Substitutions in a minibinder designed against RsmD

The target was the bacterial 16S rRNA (guanine(966)-N(2))-methyltransferase RsmD: MRVTGGMVKGHRLIKIKGPHIRPTADMVRNSIFNILGQTLTGVTVLDLFAGTGSLGIECLSRGAKRAVFIDNSRRALAIIKKNLTICGLEELSMVVREQLPKGLSRIRNLGCGQFDLVFIDPPYGKGYIEPTMNKLVESVLLTHDAMVVAESSTSANDPLPCKIPYFRLQQTRSYGSTVIGFYSSHGGIVT

The starting design was a 63-residue minibinder: MMTRKERIEDKAEEFSRLLAYYGELKEILQKKGKLTEFRKGTLKGIEKRMAELIEYFKKEAKK

Backbone model:
Amino acid sequence: MRVTGGMVKGHRLIKIKGPHIRPTADMVRNSIFNILGQTLTGVTVLDLFAGTGSLGIECLSRGAKRAVFIDNSRRALAIIKKNLTICGLEELSMVVREQLPKGLSRIRNLGCGQFDLVFIDPPYGKGYIEPTMNKLVESVLLTHDAMVVAESSTSANDPLPCKIPYFRLQQTRSYGSTVIGFYSSHGGIVT
Amino acid sequence: MMTRKERIEDKAEEFSRLLAYYGELKEILQKKGKLTEFRKGTLKGIEKRMAELIEYFKKEAKK
């Protein structure tokens, strides 16, 4: 697993091993970022269920202003910190241990501000996607024009939401059994 | 539904995590002599939230 673009392209990342864990392929990550754009200059990033941190690190490599990485696994957090050190990206980063989605209410309290780009890459089949999107709005974590990128599988147990308040599903992409949804948000503004 | 005890325990867990983040940022400041604007903002948010939680615990102790 390696960084596919930007200023640290080609750096090898430490991965989380497990019999049931398949990290997003380098080609799938590169394809996601082709859709998001060549540069993310000034973008603030929230990497939820961050795992190795590969998605947030790709953003930083491509010019993102800062990234916050959240996972509940102490092993994942240690790997994220090592990968940030390998890439020299620590000073643009905050690594946070929280249970998701409920712990999102605590993220607001860290003074990290709101986010322009959010990744939701939870364990499949646990029903985390829609509650996490709802919690992002409830916790006021999204900027006005925020984009949410959610990953699921073709399993019927955890489909991407097609109709969800404050979001519009702009497009989907399929890579084998992996489905990626790109959502625009109007939930970052509370009037 | 959370009981009073569960709510206090939840906030105590939050405080413990905030204290760990506070220590990490203070260690960075000690070693490098400065924080980025991002890290300064985070430190400020952590300090504010810890103060709020201390007041919460004081109130709960009086009940």
């Amino acid at each position: 697993m390696r960084v596919t673009g930007g200023m640290v392209k080609g750096h090898r990342l430490i991965k989380i091993k497990g019999p049931h864990i398949r990290p997003t392929a380098d080609m799938v990550r590169n394809s996601i970022f082709n859709i998001l754009g060549q540069t993310l200059t000034g973008v603030t990033v929230l990497d939820l269920f961050a795992g190795t941190g590969s998605l947030g690190i790709e953003c930083l490599s491509r010019g993102a202003k800062r990234a916050v990485f959240i996972d509940n696994s102490r092993r994942a957090l240690a790997i994220i910190k090592k990968n940030l050190t390998i890439c020299g990206l620590e000073e643009l980063s905050m690594v946070v241990r929280e249970q998701l989605p409920k712990g999102l209410s605590r993220i607001r309290n860290l003074g990290c501000g709101q986010f322009d780009l959010v990744f939701i890459d939870p364990p499949y089949g646990k029903g985390y996607i829609e509650p996490t999107m709802n919690k992002l709005v409830e916790s006021v974590l999204l900027t006005h024009d925020a984009m949410v990128v959610a990953e699921s599988s073709t399993s019927a147990n955890d489909p991407l939401p097609c109709k969800i308040p404050y979001f519009r599903l702009q497009q989907t992409r399929s890579y084998g059994s992996t489905v990626i949804g790109f959502y625009s948000s109007h939930g970052g503004i509370v009037t | 539904m959370m009981t009073r005890k569960e709510r206090i325990e939840d906030k105590a867990e939050e405080f413990s995590r905030l204290l760990a983040y506070y220590g990490e940022l203070k260690e960075i400041l000690q070693k490098k002599g400065k924080l980025t604007e991002f890290r300064k903002g985070t430190l400020k948010g952590i300090e504010k939230r810890m103060a709020e939680l201390i007041e919460y615990f004081k109130k709960e102790a009086k009940k």

The site centred on a target strand running from Ser93 to Glu98. RsmD's Met94 and Val96 formed a nonpolar patch with Leu110, bordered by acidic Glu90 and Glu91 and by basic Arg74, Lys81, Arg97 and Arg106. The binder faced this surface with two helices and their connecting loop.

All structures and binding effects described here were computed rather than measured. Each step was made on the incumbent, the best design up to that point, and compared with it. Substitutions always refer to the binder.

Step 1 was Glu13Tyr/Arg39Glu. Glu13, in the first helix, had grazed target Arg106, while Arg39, in the second, had hydrogen-bonded to the backbone of target Glu90 and rested against Glu91. The pair was predicted to be deleterious, and the variant could not be placed reliably. Repulsion between Glu39 and the acidic target loop was a plausible cause, though the tyrosine may have contributed.

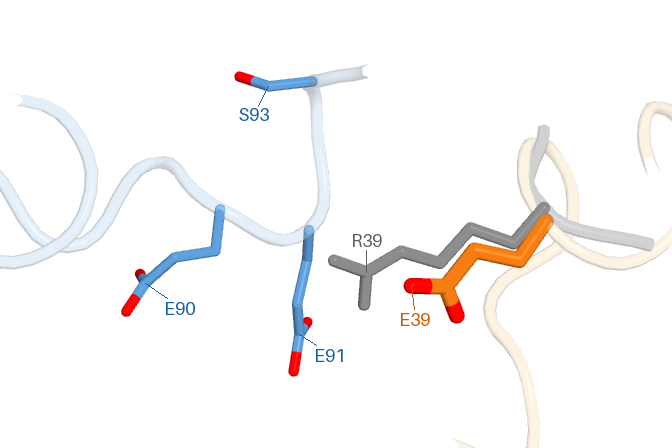
Arg39Glu beside target Glu90, Glu91 and Ser93, with the old side chain gray, the new one orange and target residues blue. Dashes in these pictures mark polar contacts in a single prediction; the discussion ignores those that don't recur across predictions.

Step 2, Phe38Trp/Gly45Thr, altered the second helix. Phe38 had nestled among target Arg66, Leu92, Ser93, Met94 and Cys112, and Gly45 had skimmed Asn109, Leu110 and Gly111. This too was predicted to be deleterious. No dependable binding geometry emerged, perhaps because one or both larger side chains held the helix away from the surface.

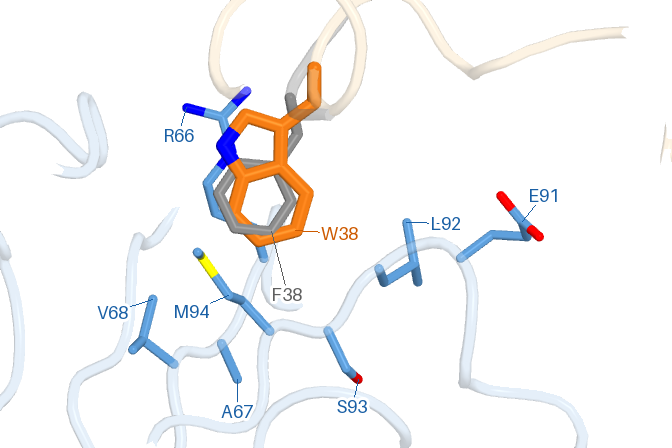
Phe38Trp among target Arg66, Leu92, Ser93, Met94 and their neighbours.

Step 3 made Arg39Asn alone, replacing the arginine that reached target Glu90 and Glu91. The predicted effect was deleterious, and the binder's position became uncertain. Asparagine can donate hydrogen bonds, but it may have been too short to reach the Glu90 backbone.

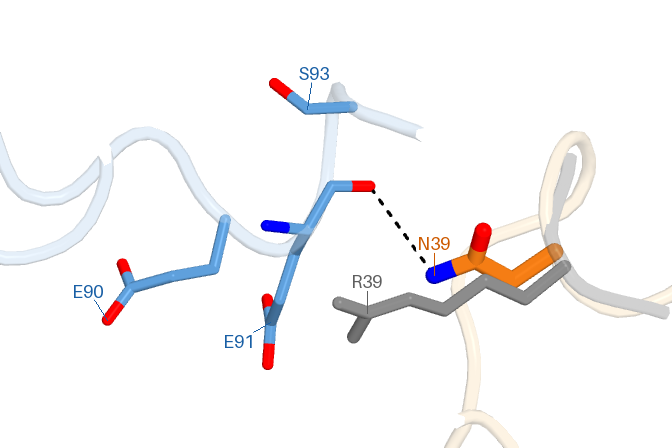
Arg39Asn near target Glu90, Glu91 and Ser93.

Step 4 was Glu13Ser/Tyr21Met. Glu13 had only brushed target Arg106, whereas Tyr21, further along the first helix, had covered target Met94, Val96 and Leu110 and hydrogen-bonded to the Arg97 backbone. The combination was predicted to be deleterious and gave no trustworthy complex. Methionine may have fitted the patch poorly, but its effect could not be separated from the loss of Glu13.

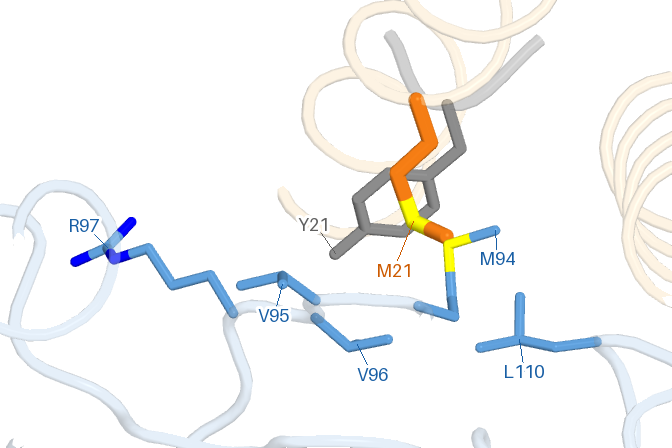
Tyr21Met over target Met94, Val95, Val96, Arg97 and Leu110.

Step 5 applied Ala20Glu/Thr36Ser, still to the starting design. Ala20, in the first helix, had no persistent partner, and Thr36, in the loop, had leaned on target Glu91. The pair was predicted to be strongly beneficial and became the incumbent. Glu20 formed a salt bridge with target Arg74, while Ser36 stayed against Glu91 and hydrogen-bonded to its backbone. Binder Glu13, Arg17 and Arg39 also gained packing against target Arg106, Arg97 and Glu90, respectively. Pairing an acid with the site's basic border probably helped, although this step alone could not divide the credit.

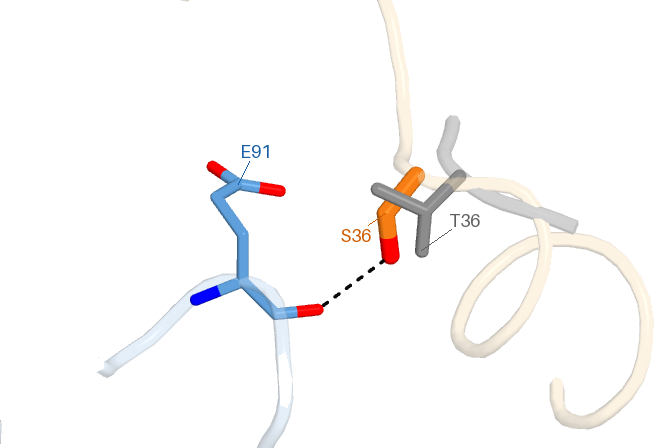
Thr36Ser beside target Glu91.

Step 6 was Glu14Asn/Arg39Asn. Glu14, in the first helix, had lain against target Arg106 and hydrogen-bonded to Asn109. Arg39 had engaged the target Glu90 backbone and formed a salt bridge with Glu91. The change was predicted to be strongly deleterious, leaving no reliable placement. Shortening both side chains may have loosened two separate parts of the interface at once.

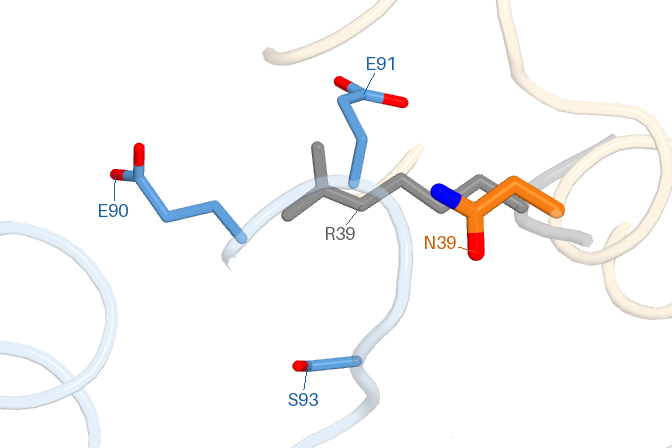
Arg39Asn with target Glu90, Glu91 and Ser93.

Step 7, Met1Ser/Glu14Gln, changed the amino-terminal residue, which had no lasting contact, and the glutamate beside target Arg106 and Asn109. It was predicted to be strongly deleterious. Ser1 remained unengaged. Gln14 still touched Arg106 but lost the hydrogen bond to Asn109, and binder Glu13 lost its packing against Arg106. Position 14 was therefore the likelier cause: glutamine keeps glutamate's size but lacks the charge that suits a neighbouring arginine.

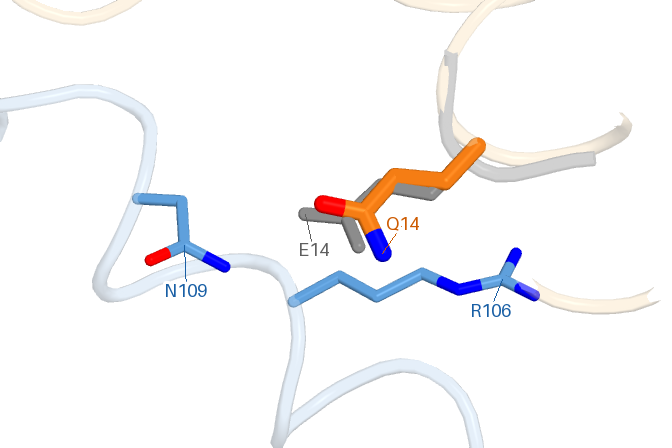
Glu14Gln near target Arg106 and Asn109.

Step 8 made Thr42Val in the second helix, where threonine had rested on target Met94. Predicted to be beneficial, it was carried forward. Valine kept that contact, and binder Arg39 gained a hydrogen bond to the target Ser93 backbone. Exchanging a hydroxyl for a methyl preserves the branched shape, and it probably spared the cost of burying a polar group against methionine.

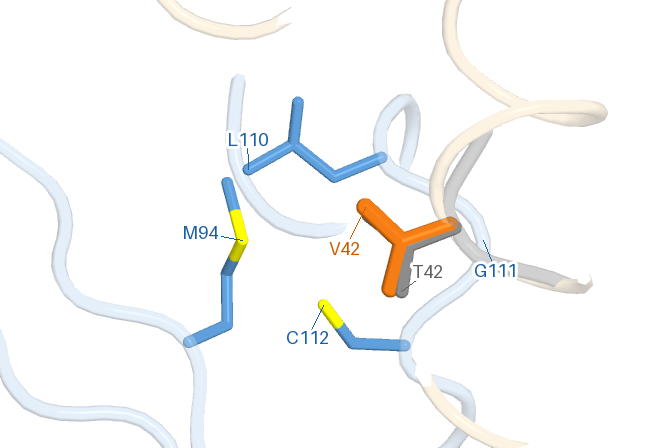
Thr42Val with target Met94, Leu110, Gly111 and Cys112.

Step 9 was Arg49Lys, further along that helix, where arginine had lain against target Asn109. The substitution was predicted to be deleterious. Lysine retained both the charge and the contact, so the contacts did not explain the difference.

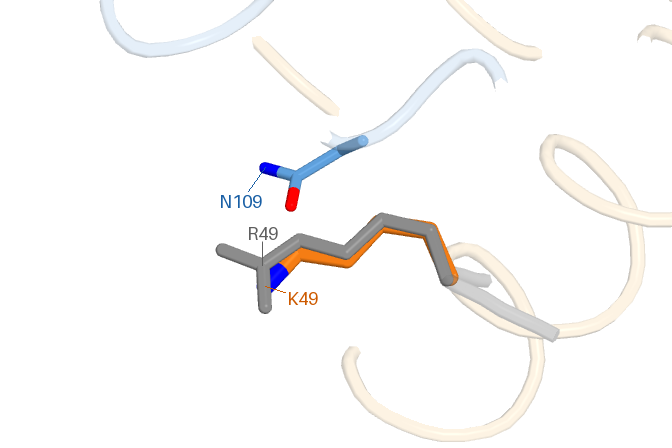
Arg49Lys beside target Asn109.

Step 10, Tyr21Asn/Phe38Gln, replaced two aromatic residues adjoining target Met94, one also touching Val96 and Leu110, the other Leu92 and Cys112. The predicted effect was strongly deleterious, with no well-defined complex. Putting polar amides in place of both rings probably removed too much nonpolar packing.

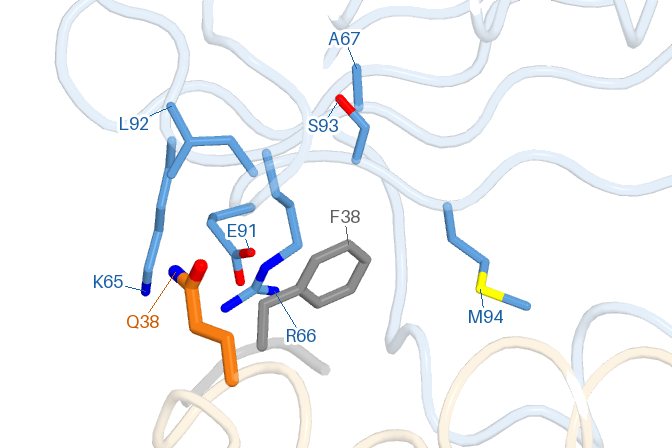
Phe38Gln near target Arg66, Leu92, Ser93 and Met94, with the variant superimposed on the earlier design's pose.

Step 11 was Glu13Ala/Leu18Lys, both in the first helix. Glu13 by then had a salt bridge with target Arg106, and Leu18 had lightly touched Leu110. The pair was predicted to be strongly deleterious, and the binder found no dependable position. Alanine could not keep the charge pair, and lysine may have brought a charge too near the nonpolar patch. Either could have accounted for the result.

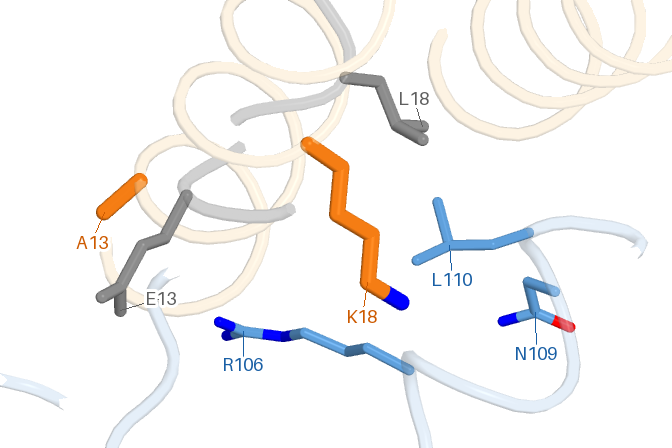
Glu13Ala/Leu18Lys near target Arg106, Asn109 and Leu110, with the variant superimposed on the earlier design's pose.

Step 12 made Arg17Ser/Phe38Gln. Arg17, in the first helix, had hydrogen-bonded to the target Arg97 backbone and paired with Glu98, despite the like charges of Arg97 and Arg106 nearby. Phe38 had occupied its niche by target Leu92 and Met94. This was also predicted to be strongly deleterious, and the bound geometry was unresolved. Serine presumably lacked arginine's reach and glutamine the ring's broad face, but neither was tested alone.

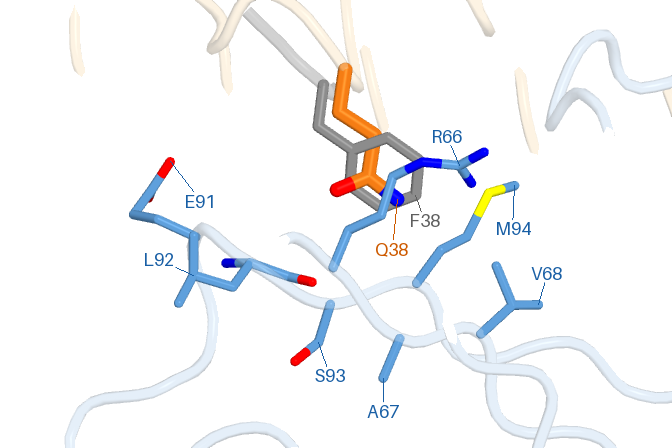
Phe38Gln among target Arg66, Val68, Leu92, Ser93 and Met94.

Step 13, Ser36Thr, restored the original loop residue where serine had touched target Glu91 and bonded to its backbone. The reversal was predicted to be deleterious. Threonine made the same contacts, including the hydrogen bond, so the reason was unclear. The comparison nevertheless isolated a predicted advantage for serine, suggesting that it had contributed in step 5.

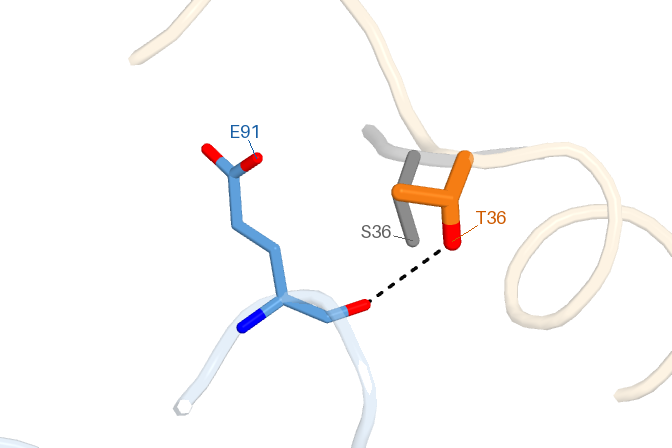
Ser36Thr beside target Glu91.

Step 14 was Tyr21Thr/Arg39Gln. Tyr21 had covered the nonpolar patch and bonded to the target Arg97 backbone, while Arg39 had bonded to the backbones of target Glu90 and Ser93 and paired with Glu91. The combination was predicted to be beneficial and became the incumbent. Thr21 only grazed Met94 and Val96, Gln39 kept just the bond to Glu90, and binder Lys32 lost its salt bridge with Glu91. Elsewhere, binder Arg17 gained a hydrogen bond to target Asn72, Glu20 a salt bridge with target Arg97, and Glu24 packing against target Lys81.

Threonine may have let the first helix settle toward these polar partners, and glutamine may have kept the reach that asparagine lacked at position 39. Because methionine and asparagine at position 21 had also come with other substitutions, those earlier losses had never established that tyrosine was essential.

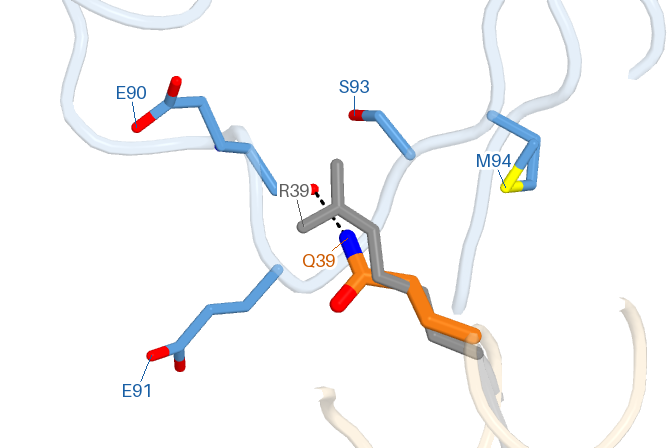
Arg39Gln near target Glu90, Glu91, Ser93 and Met94.

Step 15 made Arg17Glu/Leu25Phe in the first helix. Arg17 had bonded to target Asn72 and the Arg97 backbone and lain along Glu98, while Leu25 had touched Met94. The pair was predicted to be strongly deleterious and yielded no credible placement. An acid might seem suited to the nearby target arginines, but glutamate cannot replace arginine as a hydrogen-bond donor and may have repelled Glu98. Phenylalanine could also have crowded Met94.

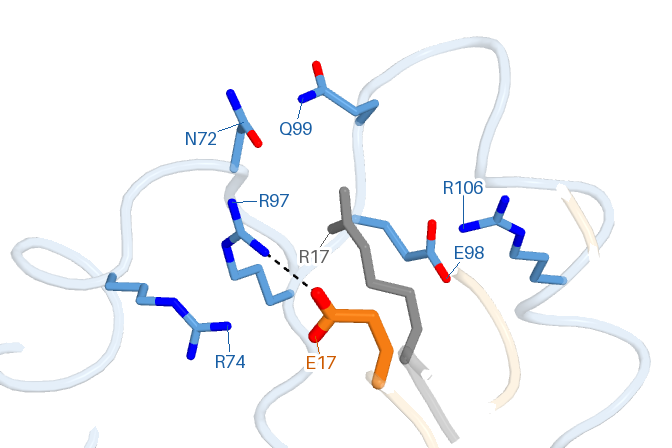
Arg17Glu among target Asn72, Arg74, Arg97, Glu98, Gln99 and Arg106.

Step 16, Glu24Asp/Gly45Ala, changed one residue in each helix. Glu24 had rested against target Lys81 in a salt bridge, and Gly45 had scarcely reached Asn109 and Leu110. The pair was predicted to be beneficial and was kept. Asp24 preserved the salt bridge with a shorter side chain, and Ala45 settled against Leu110. The added methyl plausibly filled a small gap and steadied the helix, although the two effects were not separated. Threonine in step 2 may have been too bulky here, or been masked by Phe38Trp.

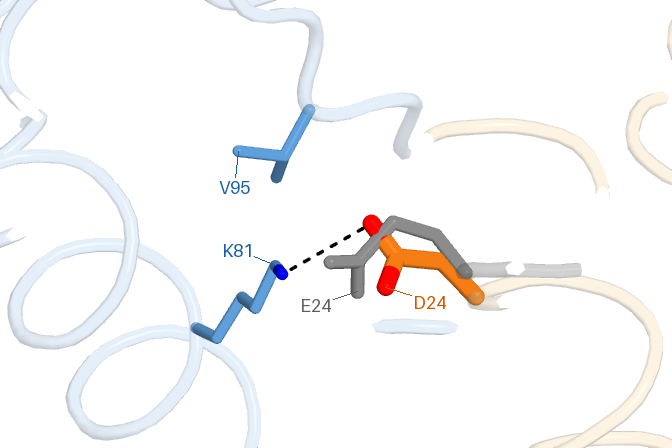
Glu24Asp near target Lys81 and Val95.

Step 17 was Glu14Thr/Phe38Gln. Glu14 had engaged target Arg106 and Asn109, and Phe38 the niche around Leu92 and Met94. The change was predicted to be strongly deleterious. The modelled binder moved to a different surface, where Thr14 touched target Asn34 and hydrogen-bonded to target Gln38, and the binder's own Gln38 met target Thr24, Val28 and Tyr175. These contacts more likely reflected a lost grip on the original site than a useful alternative.

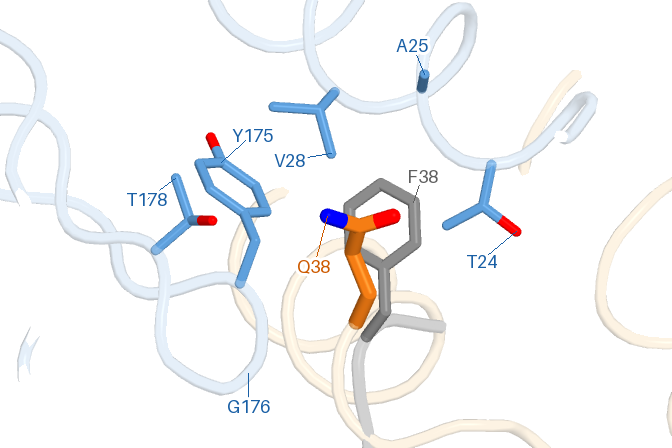
Phe38Gln near target Thr24, Val28 and Tyr175, with the earlier binder superimposed on the variant's pose.

The best design overall came from step 16 and carried Ala20Glu/Tyr21Thr/Glu24Asp/Thr36Ser/Arg39Gln/Thr42Val/Gly45Ala. Together these substitutions were predicted to be strongly beneficial relative to the start, and the interface was modelled with confidence.

Its sequence was: MMTRKERIEDKAEEFSRLLETYGDLKEILQKKGKLSEFQKGVLKAIEKRMAELIEYFKKEAKK

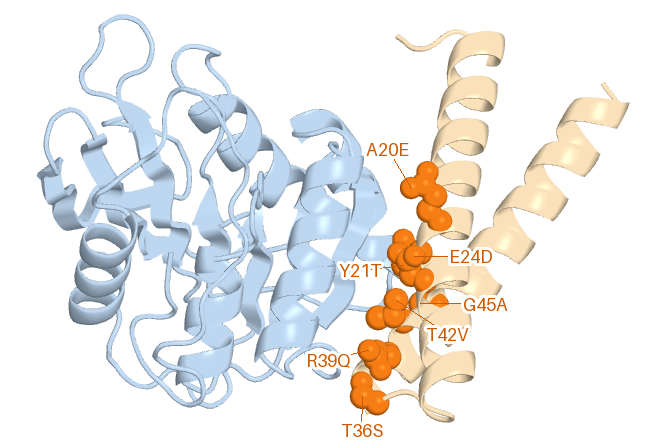
The whole final complex, with the target pale blue, the binder pale orange and side chains differing from the start as orange spheres.

The predictions favored a binder that covered target Met94 and Leu110 with closely fitting nonpolar side chains: Leu25, Phe38 and Val42 at the former, and Ala45 and Ile46 at the latter. Around these they favored acids facing the basic border, with binder Asp10, Glu13 and Glu14 near target Arg106, Glu20 paired with target Arg74 and Arg97, and Asp24 with target Lys81. The binder's Arg17, Ser36 and Gln39 supplied hydrogen bonds to the target backbone, and arginine was preferred to lysine at position 49. Position 21 accepted threonine, at least alongside Gln39.

They disfavored asparagine at binder position 39 and threonine at 36 or 42. Every variant that replaced Glu13, Glu14, Arg17 or Phe38, or put an acid at 39, also fared worse. Those warnings came from paired substitutions, so they argued for caution at these positions without establishing that each residue was indispensable.